The target is a GST C-terminal domain-containing protein from Cicadellinae.

Target sequence: MPLVLYYLAPSPPARTVNLVLHALDLPVEYKTVDLFKKEHLAPEFLKGGIALRNEAPTPELIEKVKVVQENIEKLLTGNKFMAGDTLTVADYSFITLVDLVEVYCPPDGKFPLTKEWVSRCQSSMKDFEKANKEGSEIIVNVVQNFISKS

Starting minibinder: MVKYFRNMFSFFLKLSGNEEAKEKLDELLEDFREKSKKNKGLLKEALKSPAEFLKYVFGYSPDDKVDDDD

The two are predicted to dock like this:
Amino acid sequence: MPLVLYYLAPSPPARTVNLVLHALDLPVEYKTVDLFKKEHLAPEFLKGGIALRNEAPTPELIEKVKVVQENIEKLLTGNKFMAGDTLTVADYSFITLVDLVEVYCPPDGKFPLTKEWVSRCQSSMKDFEKANKEGSEIIVNVVQNFISKS
Amino acid sequence: MVKYFRNMFSFFLKLSGNEEAKEKLDELLEDFREKSKKNKGLLKEALKSPAEFLKYVFGYSPDDKVDDDD
């Protein structure tokens, strides 16, 4: 039976799953879901978040973003990757968030370990550009537009 | 922590009838469980922040399950 991925390229967890499938060399059939058409959406995406409702970021969101950035940097203190010396599912989980969190809170030199880790992920994760970076551009562009208007 | 990732896989993947995929994903999660032992407390806490962020931005959060795999 073919493995089916219900793929939402703007979604970080969907891209996390996609990166994992590429790393494991699992052949997959993609069933693409268009968030903006709201067809066949998973229940969580039917609720929508601030990005899907075109809402400006709040101080509460900015604080949550800063906590993500701080936790990534803290985990990398003394570690090459999120759980130690090798890639694990934790790296795939965090790496798909980075472009978006940095749109909300530019790091401005504050997270040098994260910067180095992102470079290591780019060189270490199979099909990083196709499986992750291309999909992240969609949501980053949407969010950049709203941040520039705030 | 492993349950957080199992829930993510179950949400996006249709695995029925593909035992190879199930086995490879289980091996990946067991590898993570073993490697995360050294820093389990910090990593467990750190994984809550992506879940809260995702819920806020996308309406999706598996955060209720981060603590169950210990």

All structures and outcomes here are computed rather than measured, with each effect judged by comparing predicted interfaces.

The first variant makes the binder mutations N18D+V57F. N18, in a loop, hydrogen bonds to the backbone of target M1, while V57, in helix 3, shares a backbone hydrogen bond with target I50. The pair is predicted to be tolerated, ranking about level with the start, which remains the incumbent. F57 keeps the bond and reaches a hydrophobic patch including target L61, L100 and Y104, but D18 loses its bond. A gain and a loss may be cancelling.

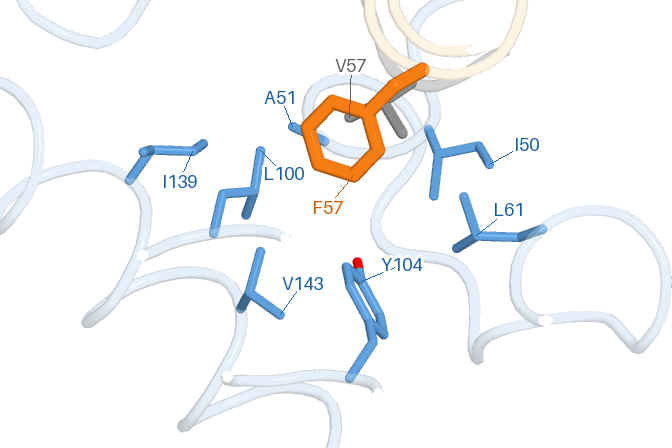
V57F near target I50, L61, L100 and Y104, with the old side chain gray, the new one orange and target residues blue. Throughout, dashed lines are the polar contacts of just the one model drawn; the text goes by what most predictions agree on, which may be fewer bonds.

K14N+Y60F changes two loop residues: K14 pairs with the backbone of target V4, and Y60 rests against target P13. Predicted binding is essentially unchanged, so the starting design stays. N14 preserves the backbone bond, which needs no particular side chain, and F60 shifts to target E44 and F45, apparently an even trade.

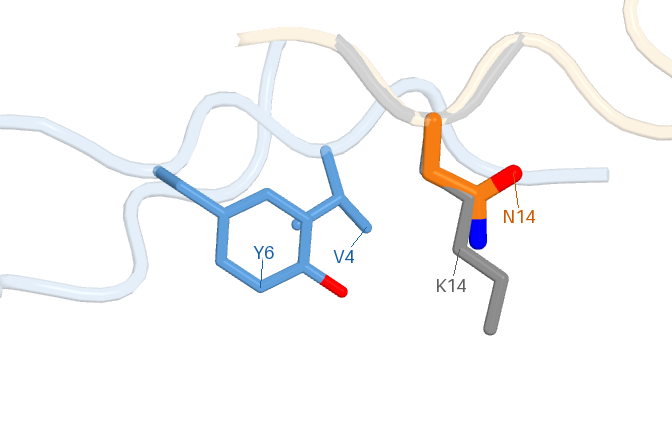
K14N beside target V4 and Y6.

Next comes F12H+Y56M. F12, in helix 1, bonds to the backbone of target Y6 and touches P13, A14, V17 and F45. Y56, in helix 3, lies against target I50, E60, L61 and K64 and hydrogen bonds to T58. This variant ranks better and becomes the incumbent. H12 keeps the old partners except F45. M56 retains target E60 and L61 and forms a backbone bond with I50, while binder E52 loses its salt bridge to target K64. Smaller side chains may let the backbone settle more comfortably, though neither mutation can be credited alone.

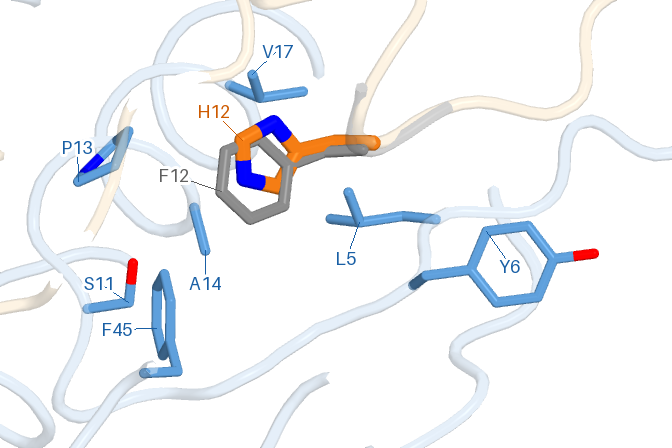
F12H among target Y6, P13, A14, V17 and F45.

M56Y+F58M restores the tyrosine beside target E60 and L61 and replaces F58, a helix 3 residue nestled among target P12, L46, L100 and I139. The combination scores below the incumbent. Y56 hydrogen bonds to target E60 and the binder's E52 salt bridge returns, but M58 lets go of target P12 and L100. A flexible methionine probably fills this hydrophobic pocket less well than a broad ring.

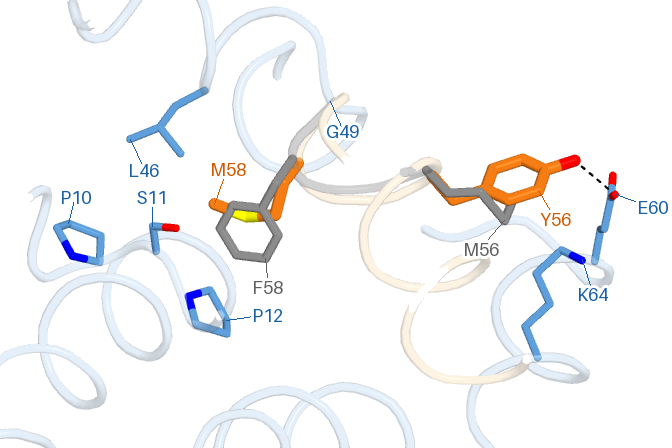
M56Y+F58M with target P12, L46, E60 and K64.

In H12M+L43V, the residues replaced are the histidine over target P13, A14 and V17 and a helix 3 leucine touching target L75. Predicted binding is much weaker. M12 keeps the histidine's contacts and adds target L8, whereas V43 only grazes L75. Valine's shorter reach and poorer fit to a helix could be responsible, although the methionine may contribute.

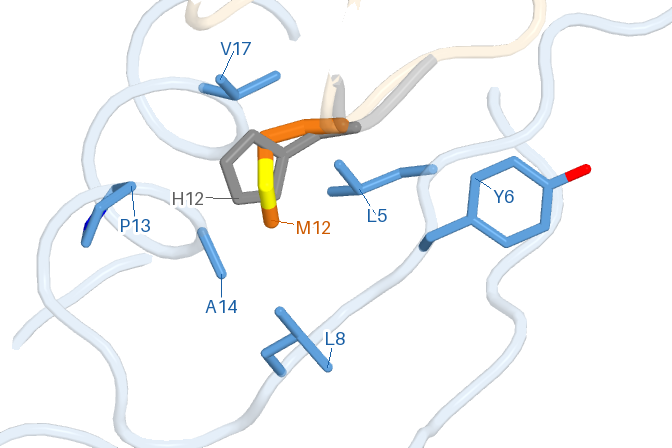
H12M near target Y6, L8, P13 and V17.

L47A+F58M alters two helix 3 residues, L47 against target F94 and F58 in its pocket by target P12 and L100. The variant ranks far worse. A47 hardly reaches F94, and M58 now touches only target S11 and P12. Thinning the hydrophobic face of the helix at two separate places is the likely cost.

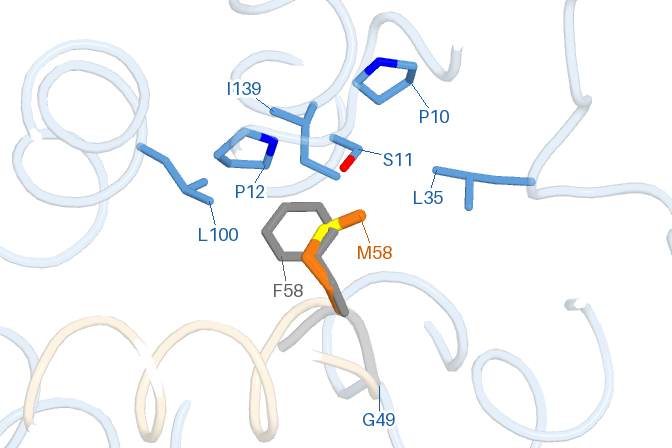
F58M with target S11, P12, L100 and I139.

K24H+L54Y spans two helices. K24, in helix 2, hydrogen bonds to the backbone of target L24 and leans on L26; L54, in helix 3, meets target P12, P13 and L97. Together the mutations are predicted to be severely damaging. H24 loses the bond, and binder E20 and A21 come away from target L26. Y54 keeps the leucine's partners. Histidine may be too short to tether helix 2, and tyrosine may crowd its site.

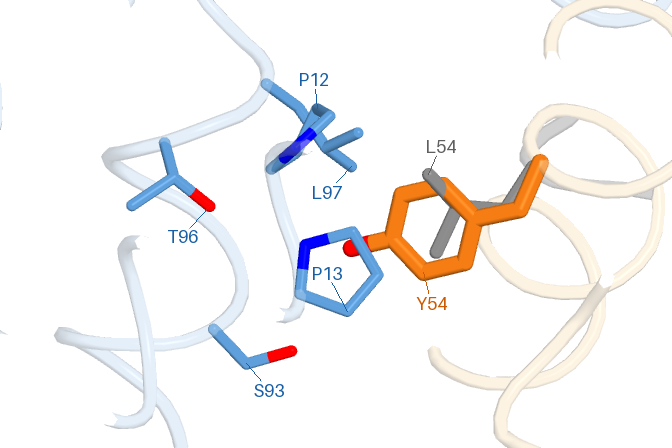
L54Y against target P12, P13 and L97.

With L42Y+Y60I, the changes fall on a helix 3 leucine beside target K74 and L75 and the loop tyrosine on target P13. The result ranks worse than the incumbent. Y42 has the same neighbours as before, and I60 holds target P13 while adding F45, so the contacts do not explain the drop.

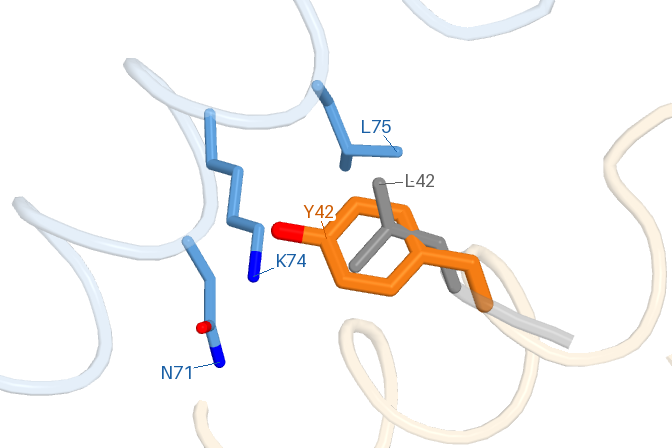
L42Y beside target N71, K74 and L75.

H12Y+K14M swaps the residues whose backbones pair with Y6 and V4 on a target strand. Predicted binding is weaker. Both backbone bonds survive, Y12 adds a hydrogen bond to target S11, and M14 picks up target Y6. Nothing in these contacts accounts for the loss, a reminder that touching more of the target need not improve a prediction.

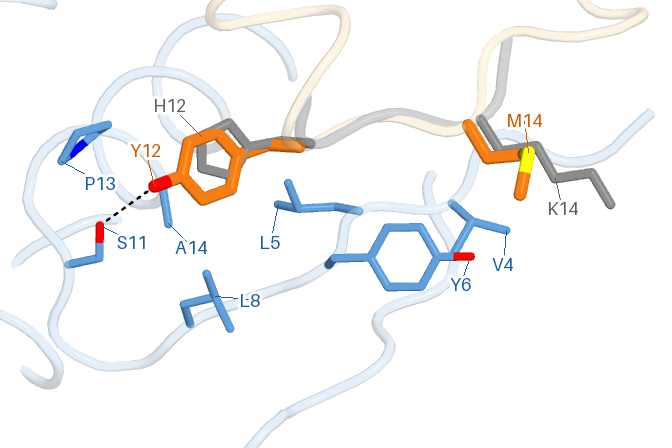
H12Y+K14M along target V4, Y6, S11 and P13.

E20K+F58L reverses a helix 2 charge next to target L26 and puts leucine in the pocket F58 occupies. It scores far below the incumbent. K20 finds no lasting partner, and L58 keeps target P12 and I139 but misses L46 and L100. Binder Y60 also leaves target P13. An underfilled pocket is a plausible cause, though the charge reversal cannot be separated from it.

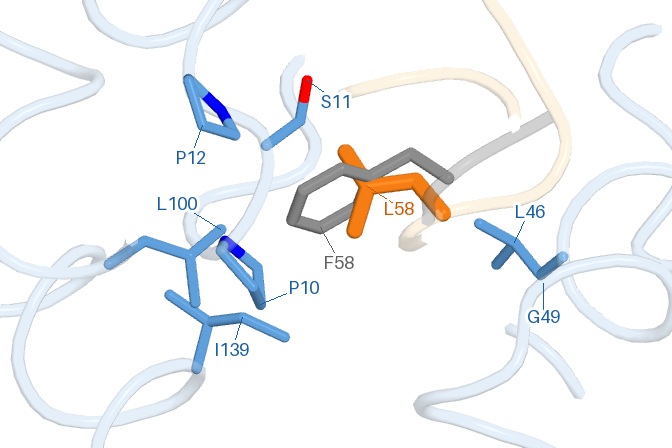
F58L among target P12, L46, L100 and I139.

N39S+L47R combines a loop position that only brushes target L75 and N79 with the leucine covering target F94. This is predicted to be highly damaging. S39 stays at the fringe, and R47 makes no stable contact with the target. As with alanine earlier, losing the leucine's nonpolar contact with F94 looks like the main problem.

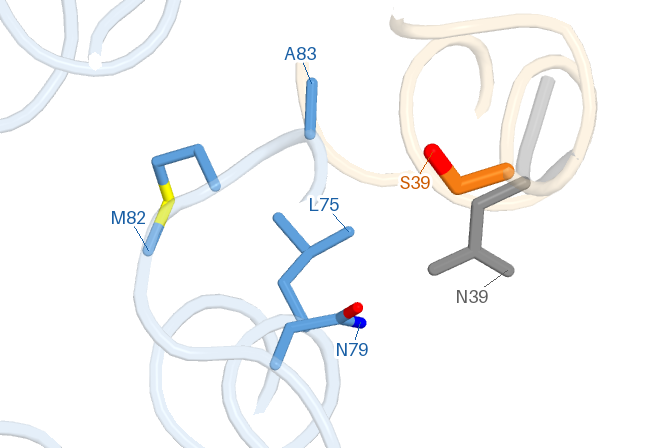
N39S near target L75, N79, M82 and A83.

F9Y+F53Y adds a hydroxyl to each of two rings. F9, in helix 1, touches target V17 and V20, and F53, in helix 3, sits among target L61, V65, L97, L100, V101 and Y104. The variant ranks worse. Y9 loses target V20 and Y53 loses target L100. These surroundings are largely hydrocarbon and probably offer little to repay a hydroxyl for leaving water.

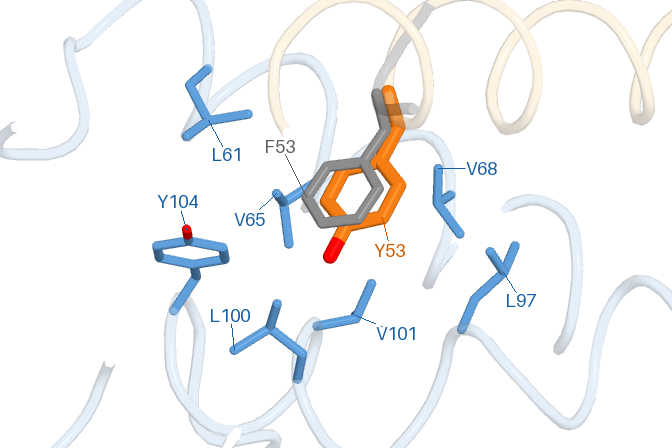
F53Y surrounded by target L61, V65, L97, L100 and Y104.

In G17Q+F32I, a loop glycine skimming target M1 changes along with a helix 2 ring lying on target T88, V89 and A90. Predicted binding is far weaker. Both new residues keep the old partners, although binder L15 slips off target L3. The contacts say little about so large a fall; perhaps the loop needs a backbone shape that glycine adopts more easily.

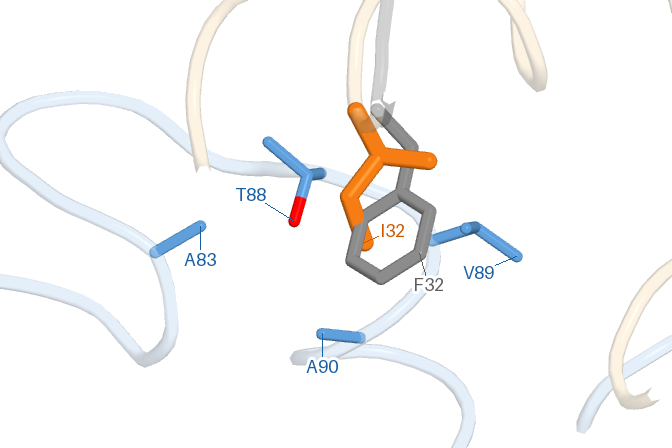
F32I with target A83, T88, V89 and A90.

L54R+F58M replaces neighbours on helix 3 that both touch target P12, with L54 also meeting target P13 and L97. The pair scores below the incumbent. Neither new residue reaches P12: R54 retains target P13 and L97, and M58 only I139. Binder Y60 gains a hydrogen bond to target S11, which seemingly cannot make up for the lost hydrophobic packing.

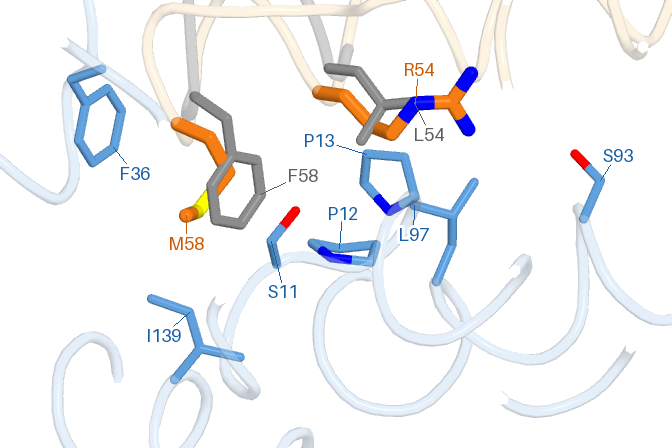
L54R+F58M near target P12, P13, L97 and I139.

H12W+F58L enlarges the ring over target P13, A14 and V17 and removes the one between target P12 and L100. The mutations are predicted to be damaging. W12 spreads onto target L8, S11 and F45, but L58 is left touching only S11. The vacated pocket may outweigh anything tryptophan adds, or tryptophan may itself fit poorly.

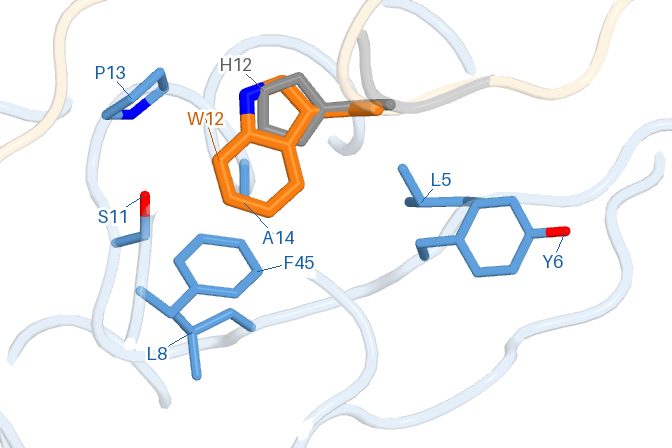
H12W among target L8, S11, P13 and F45.

P50E+M56F stays within helix 3, where P50 contacts target V68, F94 and L97, and M56 lies on target E60 and L61. The combination is predicted to be advantageous and becomes the incumbent, with H12 carried along. E50 hydrogen bonds to target S93 while staying against F94 and L97. F56 gives up the backbone bond to target I50 but lays its ring across I50, E60, L61 and K64. The new polar bond, the broader packing and the removal of a proline from a helix could each help.

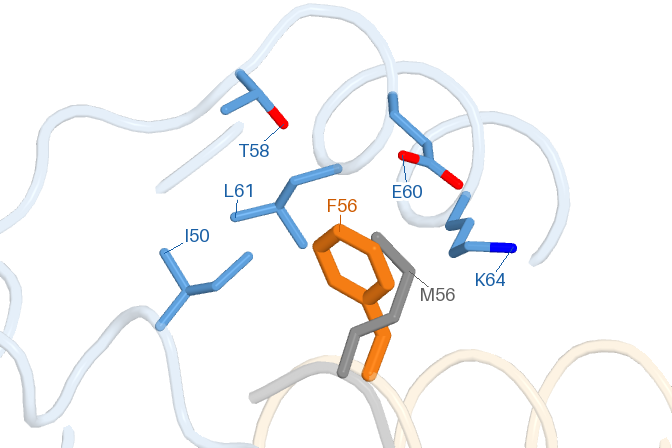
M56F against target I50, E60, L61 and K64.

On this new background, K24Q+L28I changes the lysine bonded to the backbone of target L24 and a helix 2 leucine touching target V20 and V89. The pair is predicted to be tolerated, with no clear gain, and the incumbent stays. Q24 loses the hydrogen bond but still touches target L24, and I28 moves over to that same residue. The lysine's bond therefore looks dispensable here, which casts more suspicion on L54Y in the earlier K24H+L54Y variant.

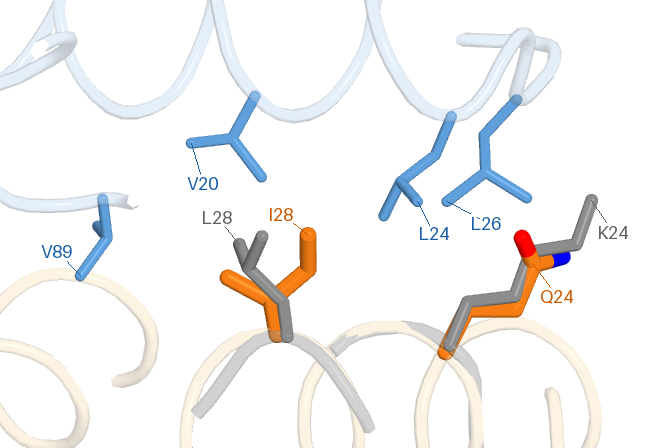
K24Q+L28I with target V20, L24, L26 and V89.

H12E+F58I replaces the histidine on target P13, A14 and V17 and the phenylalanine now enclosed by target P12, F45, L100 and I139. It ranks worse. E12 preserves the histidine's contacts, while I58 leaves the pocket for target P13 and E44 and a backbone bond with G48. Both the empty pocket and a charge on a nonpolar surface could carry a penalty.

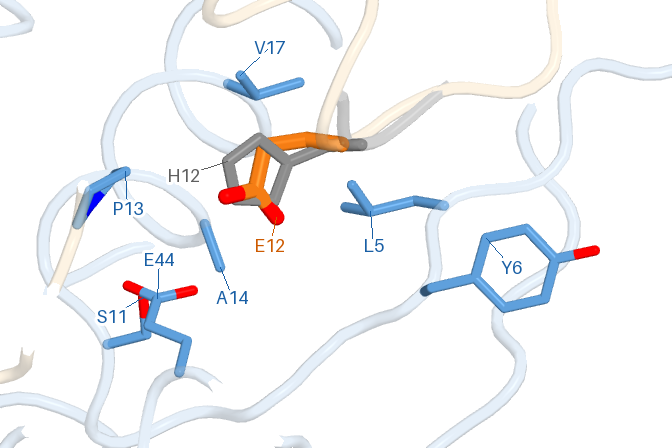
H12E near target Y6, P13, A14 and V17.

L13H+K35R involves a loop leucine tucked among target L3, L5, V17 and L21, and a helix 2 lysine hydrogen bonded to target T86. The variant scores far below the incumbent. R35 maintains the bond, but H13 touches only target L5. A polar ring probably cannot stand in for leucine in this greasy cluster.

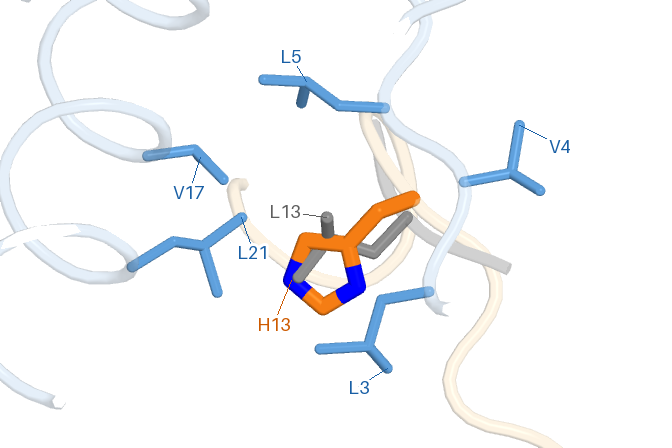
L13H among target L3, L5, V17 and L21.

The best design overall is the one produced by P50E+M56F, which differs from the start by F12H+P50E+Y56F. It ranks far better than the starting design, and its interface is predicted with confidence.

Final minibinder: MVKYFRNMFSFHLKLSGNEEAKEKLDELLEDFREKSKKNKGLLKEALKSEAEFLKFVFGYSPDDKVDDDD

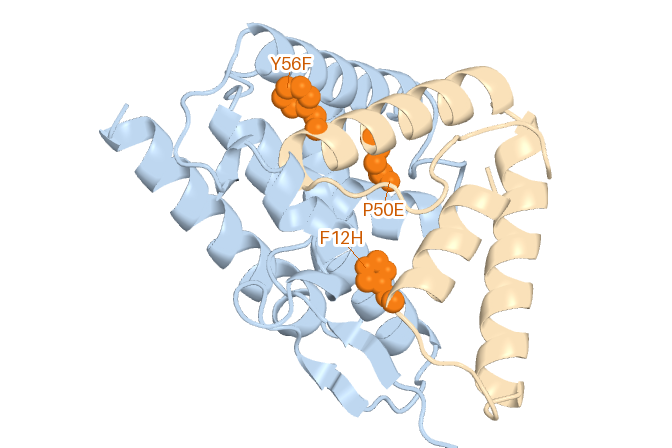
The final complex, with the target pale blue, the binder pale orange and the side chains changed by F12H+P50E+Y56F as orange spheres.

For this target, the predictions favor a broad hydrophobic face, much of it on helix 3. Mutations always came in pairs, so each position's preference is an inference. The most consistent is phenylalanine at binder position 58, against target P12, L100 and I139: every variant with methionine, leucine or isoleucine there ranks worse. The predictions also favor phenylalanine over tyrosine at binder positions 9 and 53, and leucine at 13, 43, 47 and 54, which cover target L5, L75, F94 and P12 respectively.

Around that core, the favored binder has histidine at 12, a glutamate at 50 that reaches target S93, and phenylalanine at 56, with backbone bonds to target V4 and Y6. Binder G17 and F32 are safest left alone, while positions 24 and 28 allow some conservative change. What the predictions discourage is shrinking the hydrophobic anchors or making them polar or charged, even when new contacts appear elsewhere.